Designing a nanobody against a Paenibacillus transcriptional repressor

The target is a transcriptional repressor from Paenibacillus.

Target sequence: MAMELDMALDKLKSTGVRMTPQRYAILSFLLQSMTHPTADEIYRALADRFPSMSVATVYNNLKVFIEAGLVRELTYGDDSSRFDADMSEHYHAICEHCGTIADFEFPPLTEIEVAAATHTGFQVHGHRMEVYGICSACAKRVSH

Starting nanobody, numbered sequentially like the target: EVQLVESGGGLVQAGGSLRLSCVASGIPFSDNFLAWYRQPPGNERDWVATIVRDYTDYADSVKGRFTVSRDNAKNTLYLQMNSLEPEDTATYYCWDYQNRIWGQGTLVTVSS

Folding the sequences together gives this model.
Amino acid sequence: MAMELDMALDKLKSTGVRMTPQRYAILSFLLQSMTHPTADEIYRALADRFPSMSVATVYNNLKVFIEAGLVRELTYGDDSSRFDADMSEHYHAICEHCGTIADFEFPPLTEIEVAAATHTGFQVHGHRMEVYGICSACAKRVSH
Amino acid sequence: EVQLVESGGGLVQAGGSLRLSCVASGIPFSDNFLAWYRQPPGNERDWVATIVRDYTDYADSVKGRFTVSRDNAKNTLYLQMNSLEPEDTATYYCWDYQNRIWGQGTLVTVSS
């Protein structure tokens, strides 16, 4: 956690994003979160410290963090977006049986971005990747 | 229990300088996210400056004129205020995010 905060502060210096108290609180909550909260969940967690902060303010600060590469927006189905602090290089595995989302570390798949640019002519700005399968708990329930 | 006590406020003429101090007792500041806020008469508290570890940042209205710093050995947060303007008149508060505590405030009055 302290190491991840150092990396976030370094990123902010390099991108010029200002670290206001509200932004620190949102980023710190995400870095400490064991879940992928929605903007409303973030707002509710911080409302007592920032009584004048609105859900709209939370969204606006998350947008700033997404543009700076500090936070990732996760959208699954037609549910509200969820947010993850993108401080370490990691991807998501999704259990098709129970819906559990697990993080795993892997070097960025930059080759896919190069391949996409070559084949489509796009100026590629990034990618998102998830893997799907059955989590260990669900696999044990059906194991032979 | 952590207590924060600001000092160094007072009356100063425009263009002058003032140094505010905020002393913590009960627990060290350490790596905590610390901030200065100010509340102008009849208005809400406005963020002024932050410091966490060696990272600092400022509101646009004070950037280049104010400097936040800390002295961990003295458990003290500072705000050096230069080129003061009448619009800087406010009660100044220090804030420790991790401990969820405000100081009692110190009044700064900048006369024209």
């Amino acid at each position: 956690m302290a190491m991840e905060l150092d990396m976030a502060l370094d990123k902010l210096k390099s991108t010029g994003v200002r670290m206001t108290p509200q932004r620190y609180a949102i980023l710190s909550f995400l870095l400490q979160s064991m879940t992928h909260p929605t903007a409303d969940e973030i707002y509710r967690a911080l409302a007592d410290r920032f009584p004048s902060m609105s859900v709209a303010t939370v969204y606006n600060n998350l947008k700033v963090f997404i543009e700076a590469g500090l936070v990732r927006e996760l959208t699954y189905g037609d549910d509200s977006s969820r947010f993850d602090a993108d401080m370490s290089e990691h991807y998501h595995a999704i259990c098709e049986h129970c819906g559990t989302i697990a993080d795993f570390e892997f070097p960025p798949l930059t080759e896919i971005e190069v391949a996409a640019a070559t084949h489509t002519g796009f100026q590629v700005h990034g990618h998102r990747m998830e893997v799907y399968g059955i989590c260990s708990a669900c696999a044990k329930r059906v194991s032979h | 229990e952590v207590q924060l006590v600001e000092s160094g406020g007072g009356l100063v003429q425009a263009g002058g300088s003032l140094r505010l101090s905020c002393v913590a007792s009960g627990i060290p500041f350490s790596d905590n996210f610390l901030a200065w806020y100010r509340q102008p008469p009849g208005n809400e508290r406005d963020w002024v400056a932050t410091i966490v570890r060696d990272y600092t940042d400022y509101a646009d209205s004070v950037k280049g004129r104010f400097t936040v710093s800390r002295d961990n050995a003295k458990n003290t947060l500072y705000l050096q205020m230069n080129s003061l303007e009448p619009e800087d008149t406010a009660t100044y508060y220090c804030w420790d995010y991790q401990n969820r505590i405000w100081g009692q405030g110190t009044l700064v009055t900048v006369s024209s």

All structures and outcomes here come from computation, and no affinity has been measured.

Problem. The starting nanobody is the first parent. Its Arg53 forms a salt bridge with target Asp6, Tyr55 lies against target Leu9, Lys13 and Met19, Asp57 hydrogen-bonds to the Met19 backbone, and Tyr97 contacts target Tyr24, Ala25 and Arg49. What follows from changing Arg53 to Glu, Tyr55 to Phe, Asp57 to Ser and Tyr97 to Leu?

Solution. Predicted affinity decreases, and the mutant cannot be placed reliably. Glu53 may repel target Asp6, but no single change can be blamed.

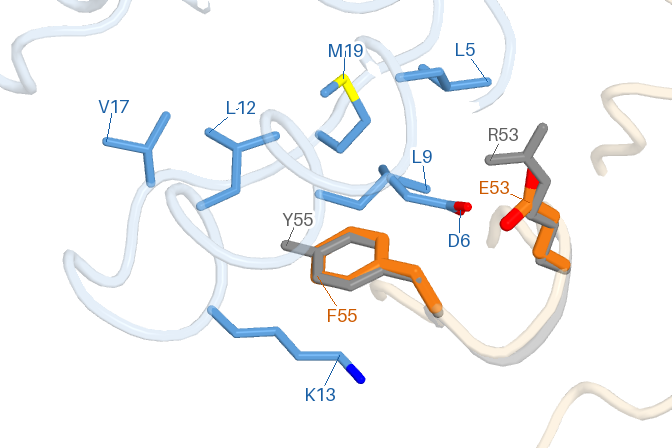
Tyr55 to Phe and Arg53 to Glu, overlaid on the parent's pose near target Asp6, Leu9 and Lys13, with old side chains gray, new ones orange and target residues blue. Only one of the repeated predictions is pictured each time, with dashes for its possible hydrogen bonds; the description keeps to bonds found in a majority of the models.

Problem. Arg100, in the nanobody's CDR3, rests against target Arg49. What does Arg100 to Asp do?

Solution. Computed binding goes up, and this mutant becomes the parent. Asp100 forms a salt bridge with target Arg49, so the gain probably comes from replacing repulsion with attraction.

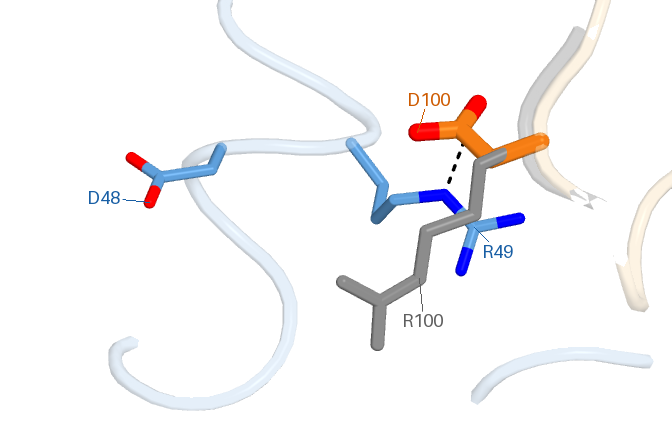
Arg100 to Asp beside target Asp48 and Arg49.

Problem. In the parent, Pro28 has no lasting target contact, Tyr55 hydrogen-bonds to target Asp10, Tyr97 touches target Tyr24, Ala25, Arg49 and Phe50, and Gln98 hydrogen-bonds to Tyr24. How does a mutant with Pro28 to Thr, Tyr55 to Lys, Tyr97 to Phe and Gln98 to Val fare?

Solution. The predicted effect is negative. Lys55 reaches the backbone of target Val17, Phe97 meets target Pro21 and Tyr24, and Val98 touches Tyr24 without a hydrogen bond. The lost bonds to Asp10 and Tyr24 could matter, but their effects are not separated.

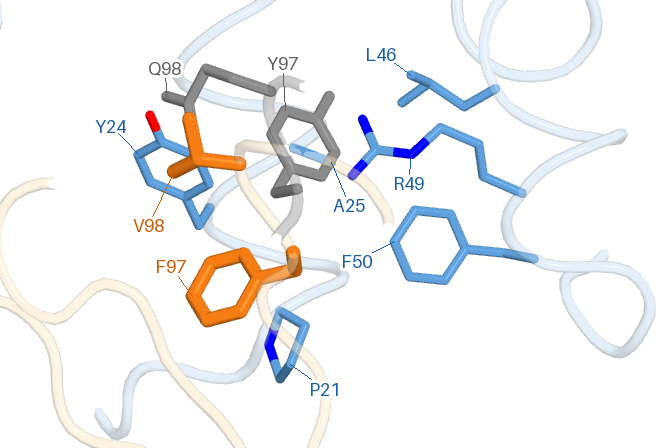
Tyr97 to Phe and Gln98 to Val near target Pro21, Tyr24 and Arg49.

Problem. Phe33, in CDR1, sits against target Pro21 and Tyr24, while Ala59 only grazes target Arg18. Arg53 still pairs with target Asp6, and Tyr97 covers Tyr24 and its neighbors. What happens with Phe33 to His, Arg53 to Gln, Ala59 to Val and Tyr97 to Leu?

Solution. Computed binding goes down sharply, leaving no trustworthy pose. Giving up a charge pair while altering two aromatic contacts is a plausible combined cause.

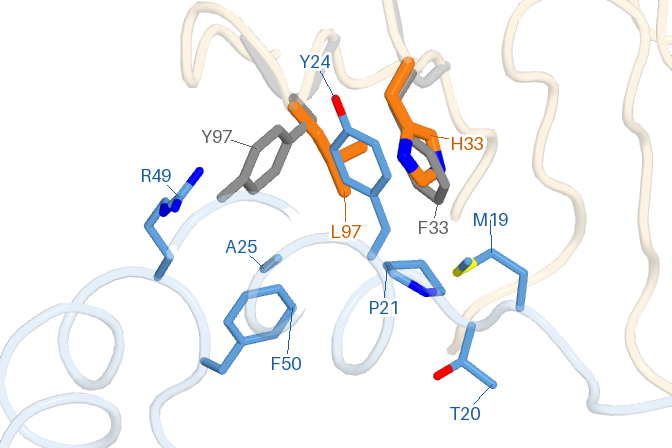
Tyr97 to Leu and Phe33 to His near target Pro21, Tyr24 and Phe50.

Problem. The parent's Asp100 is paired with target Arg49. What is the effect of Asp100 to Gln?

Solution. Predicted affinity decreases. Gln100 still touches target Arg49 but cannot form a salt bridge, and the nanobody's Tyr37 and Trp47 lose contact with target Pro21. Since Asp outperforms both Arg and Gln, negative charge itself seems useful here.

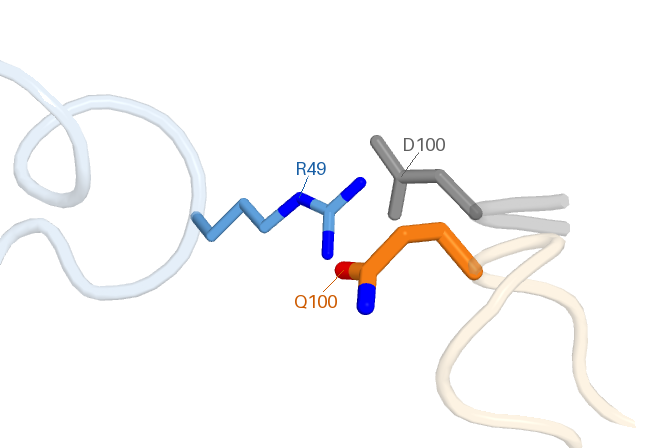
Asp100 to Gln beside target Arg49.

Problem. The nanobody's Val52 touches target Leu9, Trp95 touches target Phe50, and both Tyr97 and Asp100 engage target Arg49. What comes of Val52 to Ala, Trp95 to Asn, Tyr97 to Ser and Asp100 to Gly?

Solution. The predicted effect is strongly negative, and the binding geometry is uncertain. Every replacement is smaller, so together they probably strip away much of the contact surface, along with the salt bridge.

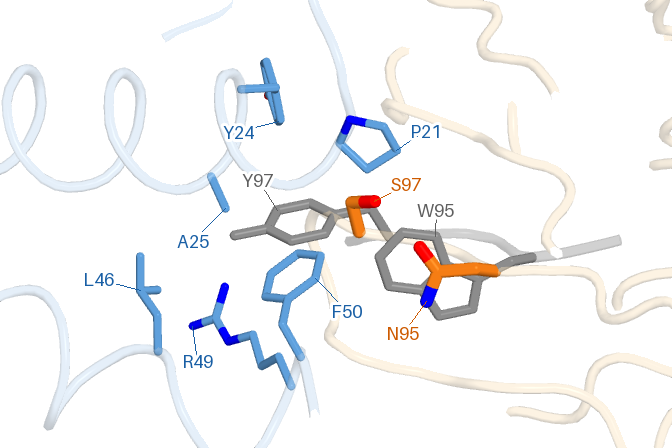
Tyr97 to Ser and Trp95 to Asn near target Tyr24, Arg49 and Phe50.

Problem. Tyr55, in CDR2, lies along target Leu9, Asp10 and Lys13, hydrogen-bonding to Asp10. How does Tyr55 to Arg affect the prediction?

Solution. Predicted affinity increases, and the change is carried forward. Arg55 hydrogen-bonds to the backbone of target Val17 and lies against target Met19, while the nanobody's Arg53 gains contact with Leu9. A long hydrogen-bond donor seems to suit this target loop. Lys55 also reached Val17 in a mutant that fared worse, so that bond is no guarantee, although other changes accompanied it.

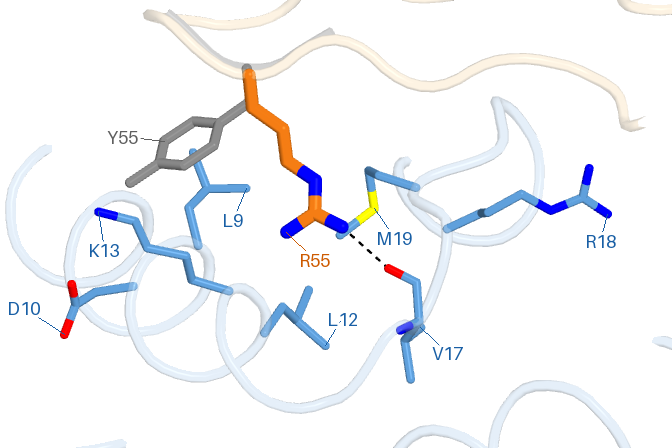
Tyr55 to Arg near target Asp10, Val17 and Met19.

Problem. Pro28 and Phe29, in CDR1, make no persistent target contact. Thr50, in CDR2, hydrogen-bonds to the backbone of target Met19 and touches target Pro21, and Tyr97 spans target Tyr24, Ala25, Arg49 and Phe50. What results from Pro28 to Thr, Phe29 to Ile, Thr50 to Val and Tyr97 to Phe?

Solution. Computed binding goes up, and all four changes enter the parent. Val50 and Phe97 both settle against target Pro21 and Tyr24, while Thr28 and Ile29 stay out of steady contact. The nanobody's Phe33 gains target Leu5 and Ser28, and its Gln98 loses the bond to Tyr24. A more nonpolar cover over Pro21 and Tyr24 may explain the gain, but no change earns individual credit. Thr28 and Phe97 also appeared in an earlier mutant that fared worse.

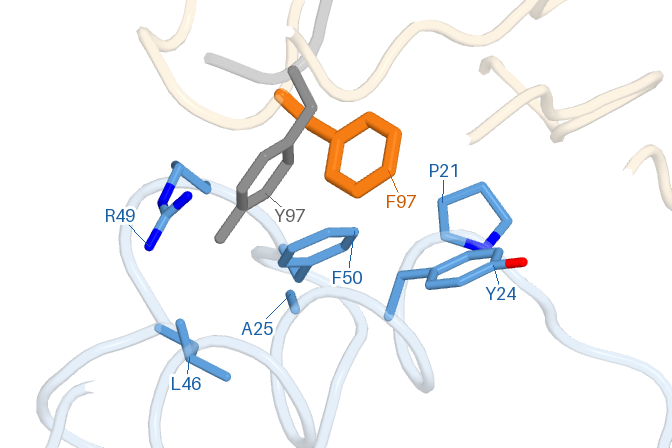
Tyr97 to Phe near target Pro21, Tyr24 and Arg49.

Problem. Phe97 now rests against target Pro21 and Tyr24, and its backbone hydrogen-bonds to target Arg49. What does Phe97 to Thr do?

Solution. Predicted affinity decreases greatly. Thr97 keeps the backbone bond but loses both ring contacts, and a new bond from the nanobody's Arg55 to target Tyr24 does not compensate. The ring's nonpolar surface appears to be what matters.

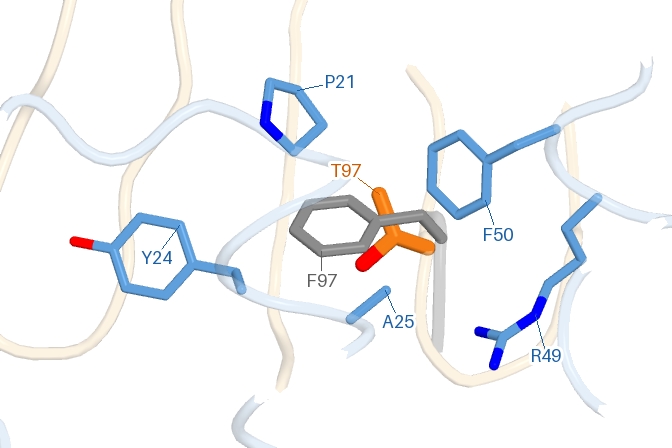
Phe97 to Thr near target Pro21, Tyr24 and Arg49.

Problem. In the parent, Phe33 contacts target Leu5, Tyr24 and Ser28, Arg53 pairs with target Asp6, and Asp57 bonds to the backbone of target Met19. Asp100 now touches target Arg49 without a clear salt bridge. What happens with Phe33 to Asn, Arg53 to Trp, Asp57 to Tyr and Asp100 to Gln?

Solution. Computed binding goes far down, and no dependable complex emerges. Gln100 was unfavorable alone in an earlier parent, and the other changes may add lost packing and crowding.

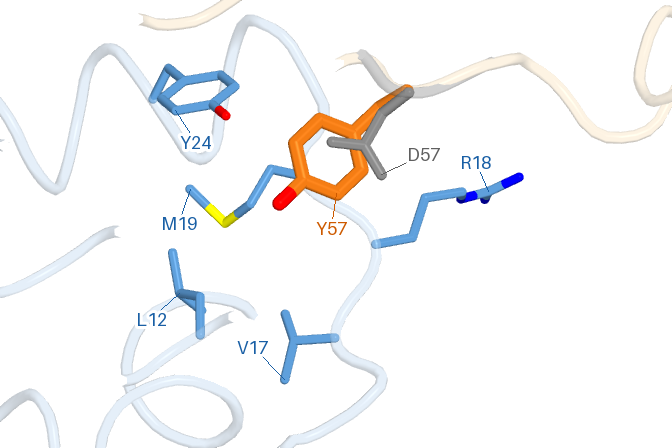
Asp57 to Tyr, overlaid on the parent's pose near target Arg18 and Met19.

Problem. The nanobody's Phe33 bridges two target helices, touching Leu5 on one and Tyr24 and Ser28 on the other. How does Phe33 to Ser fare alone?

Solution. The predicted effect is negative. Ser33 keeps no stable target contact, presumably because it is too short to reach what the ring covered.

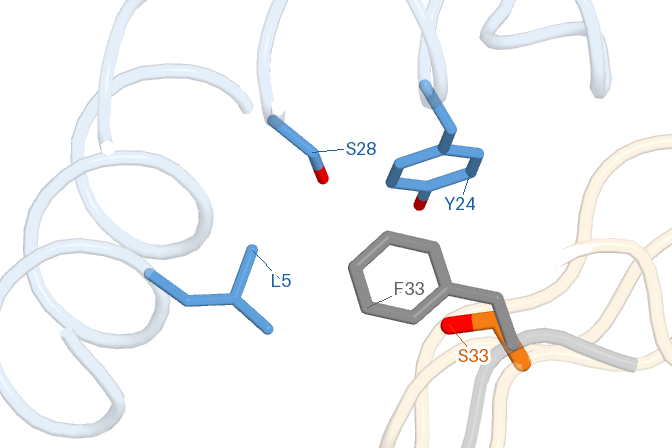
Phe33 to Ser near target Leu5, Tyr24 and Ser28.

Problem. Arg53, in CDR2, forms a salt bridge with target Asp6 and leans on target Leu9. What is the result of Arg53 to Phe?

Solution. Computed binding goes down. Phe53 touches target Ala2, Leu5 and Asp6, but the charge pair is gone, and the nanobody's Phe33 loses target Tyr24 and Ser28. Nonpolar contact appears to be a poor substitute for a positive charge facing Asp6.

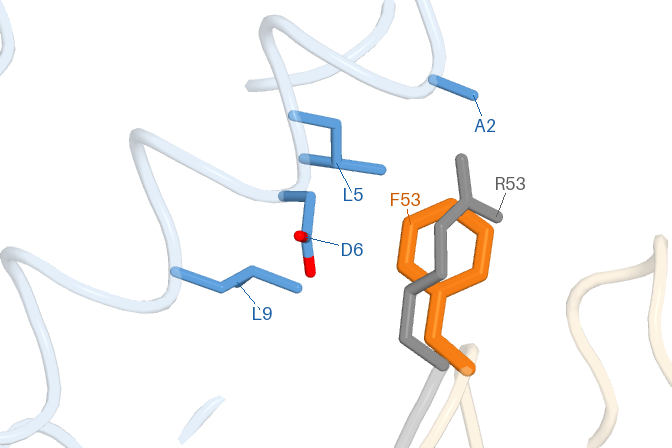
Arg53 to Phe near target Ala2, Leu5, Asp6 and Leu9.

Problem. The parent's Phe97 meets target Pro21 and Tyr24 with its ring, and target Arg49 with its backbone. What follows from Phe97 to Gly?

Solution. Predicted affinity decreases. As with Thr, the backbone bond survives and the ring contacts vanish, again suggesting that the side chain matters. The contacts do not explain why Gly costs less than Thr.

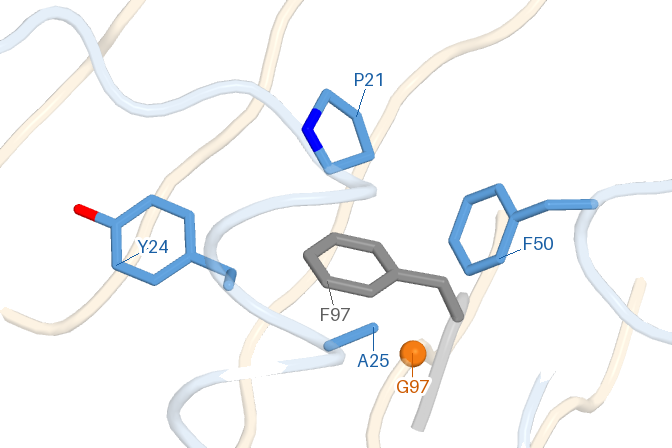
Phe97 to Gly near target Pro21 and Tyr24.

Problem. The nanobody's Val50 and Val52 both touch target Tyr24, with Val50 also against target Pro21. Arg55 bonds to the backbone of target Val17, and Asp100 touches target Arg49. What comes of Val50 to Leu, Val52 to Ile, Arg55 to Tyr and Asp100 to Asn?

Solution. The predicted effect is strongly negative. Leu50 trades target Tyr24 for Met19 and Thr20, while Ile52 keeps Tyr24. Tyr55 bonds to the backbone of target Met19, and Asn100 to that of target Asp48. Undoing the favorable Arg55 and removing the charge at position 100 probably both contribute, despite these new bonds.

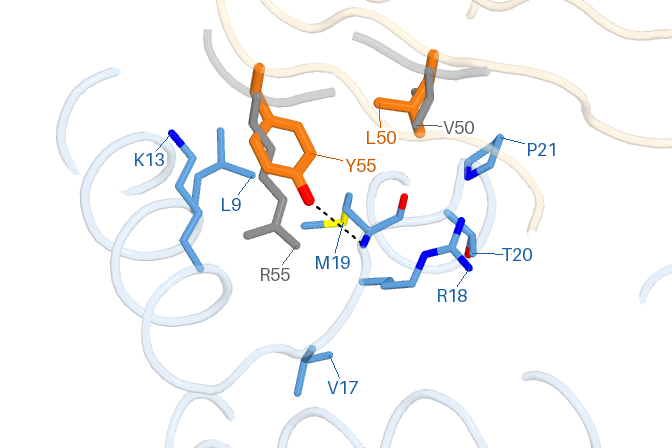
Arg55 to Tyr and Val50 to Leu near target Val17, Met19 and Pro21.

Problem. In the parent, Ala35 just brushes target Pro21, Arg53 pairs with target Asp6, Asp57 lies along target Arg18 and Met19, and Phe97 covers Pro21 and Tyr24. How does a mutant with Ala35 to Met, Arg53 to Gly, Asp57 to Thr and Phe97 to Ile fare?

Solution. Predicted affinity decreases steeply, and the nanobody's position is unresolved. Losing Arg53 and Phe97 fits the single-change results, while the roles of Met35 and Thr57 remain unknown.

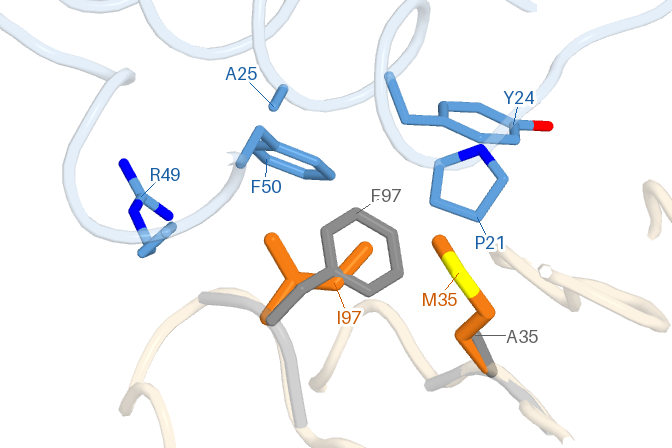
Phe97 to Ile and Ala35 to Met, overlaid on the parent's pose near target Pro21 and Tyr24.

Problem. Tyr58, in CDR2, makes only glancing contact with target Arg18. What does Tyr58 to Gln do?

Solution. Computed binding is about unchanged, and the parent is kept. Gln58 hydrogen-bonds to target Arg18 through its own backbone, and contacts elsewhere shift in both directions. This side chain probably contributes little.

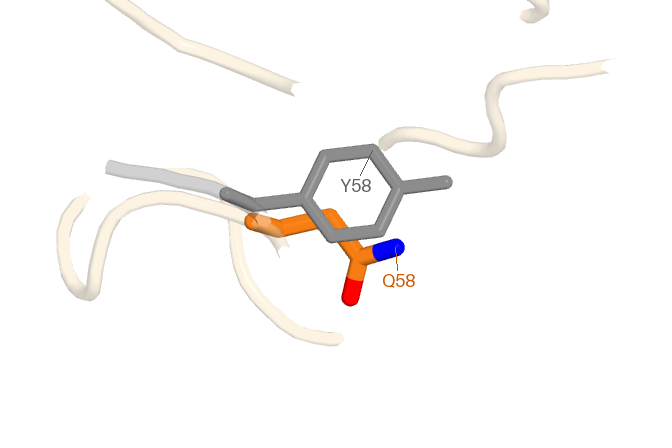
Tyr58 to Gln, with no target residue near enough to be drawn.

Problem. The nanobody's Phe33 and Val50 both contact target Tyr24, Asp57 bonds to the backbone of target Met19, and Asp100 touches target Arg49. What happens with Phe33 to Ala, Val50 to Ala, Asp57 to Tyr and Asp100 to Trp?

Solution. Computed binding goes down heavily, with no credible pose. The alanines likely thin the cover over target Tyr24, while bulky rings replace two acids near target Arg18 and Arg49.

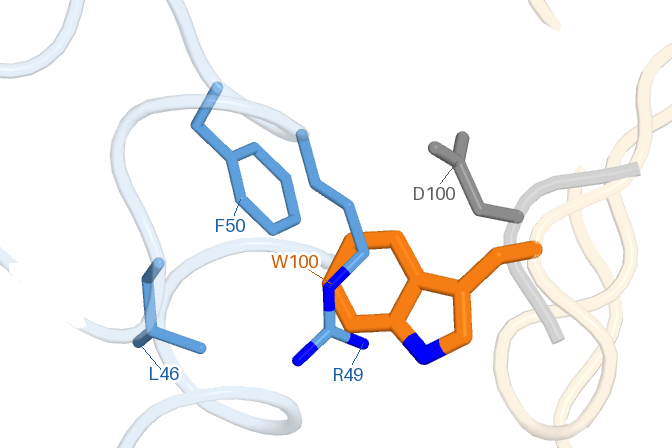
Asp100 to Trp, overlaid on the parent's pose near target Leu46, Arg49 and Phe50.

The best design carries Pro28 to Thr, Phe29 to Ile, Thr50 to Val, Tyr55 to Arg, Tyr97 to Phe and Arg100 to Asp. Its predicted affinity is far above the starting nanobody's, though the modelled interface is only moderately confident.

Final sequence: EVQLVESGGGLVQAGGSLRLSCVASGITISDNFLAWYRQPPGNERDWVAVIVRDRTDYADSVKGRFTVSRDNAKNTLYLQMNSLEPEDTATYYCWDFQNDIWGQGTLVTVSS

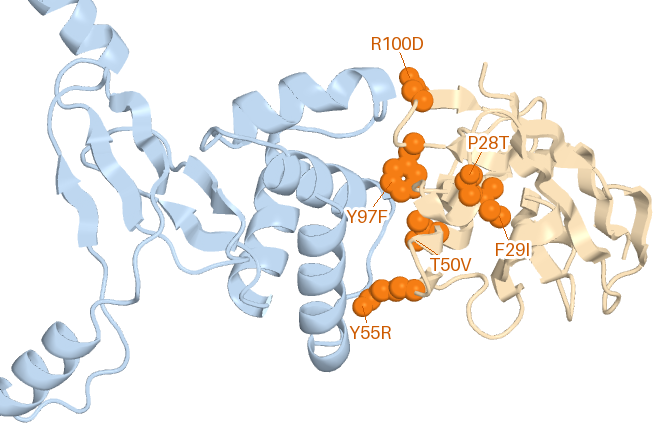
The whole final complex, with the target pale blue, the nanobody pale orange and side chains that differ from the start as orange spheres.

The predictions favor a nonpolar center over target Pro21 and Tyr24. The nanobody's Phe97 and Phe33 have the clearest support there, with Val50, Val52, Tyr37 and Trp47 completing the patch and Trp95 reaching target Phe50. Around it, they favor Arg53 opposite target Asp6, Arg55 reaching the backbone of target Val17, and Asp100 near target Arg49, although that last salt bridge is not evident in the final model. The nanobody's Asp57 and Asp60 engage target Met19 and Arg18, respectively, but neither was tested alone, and position 58 tolerates Gln. The predictions argue against small side chains at 33 or 97, trading the charge at 53 for a ring, and placing a positive or neutral residue at 100.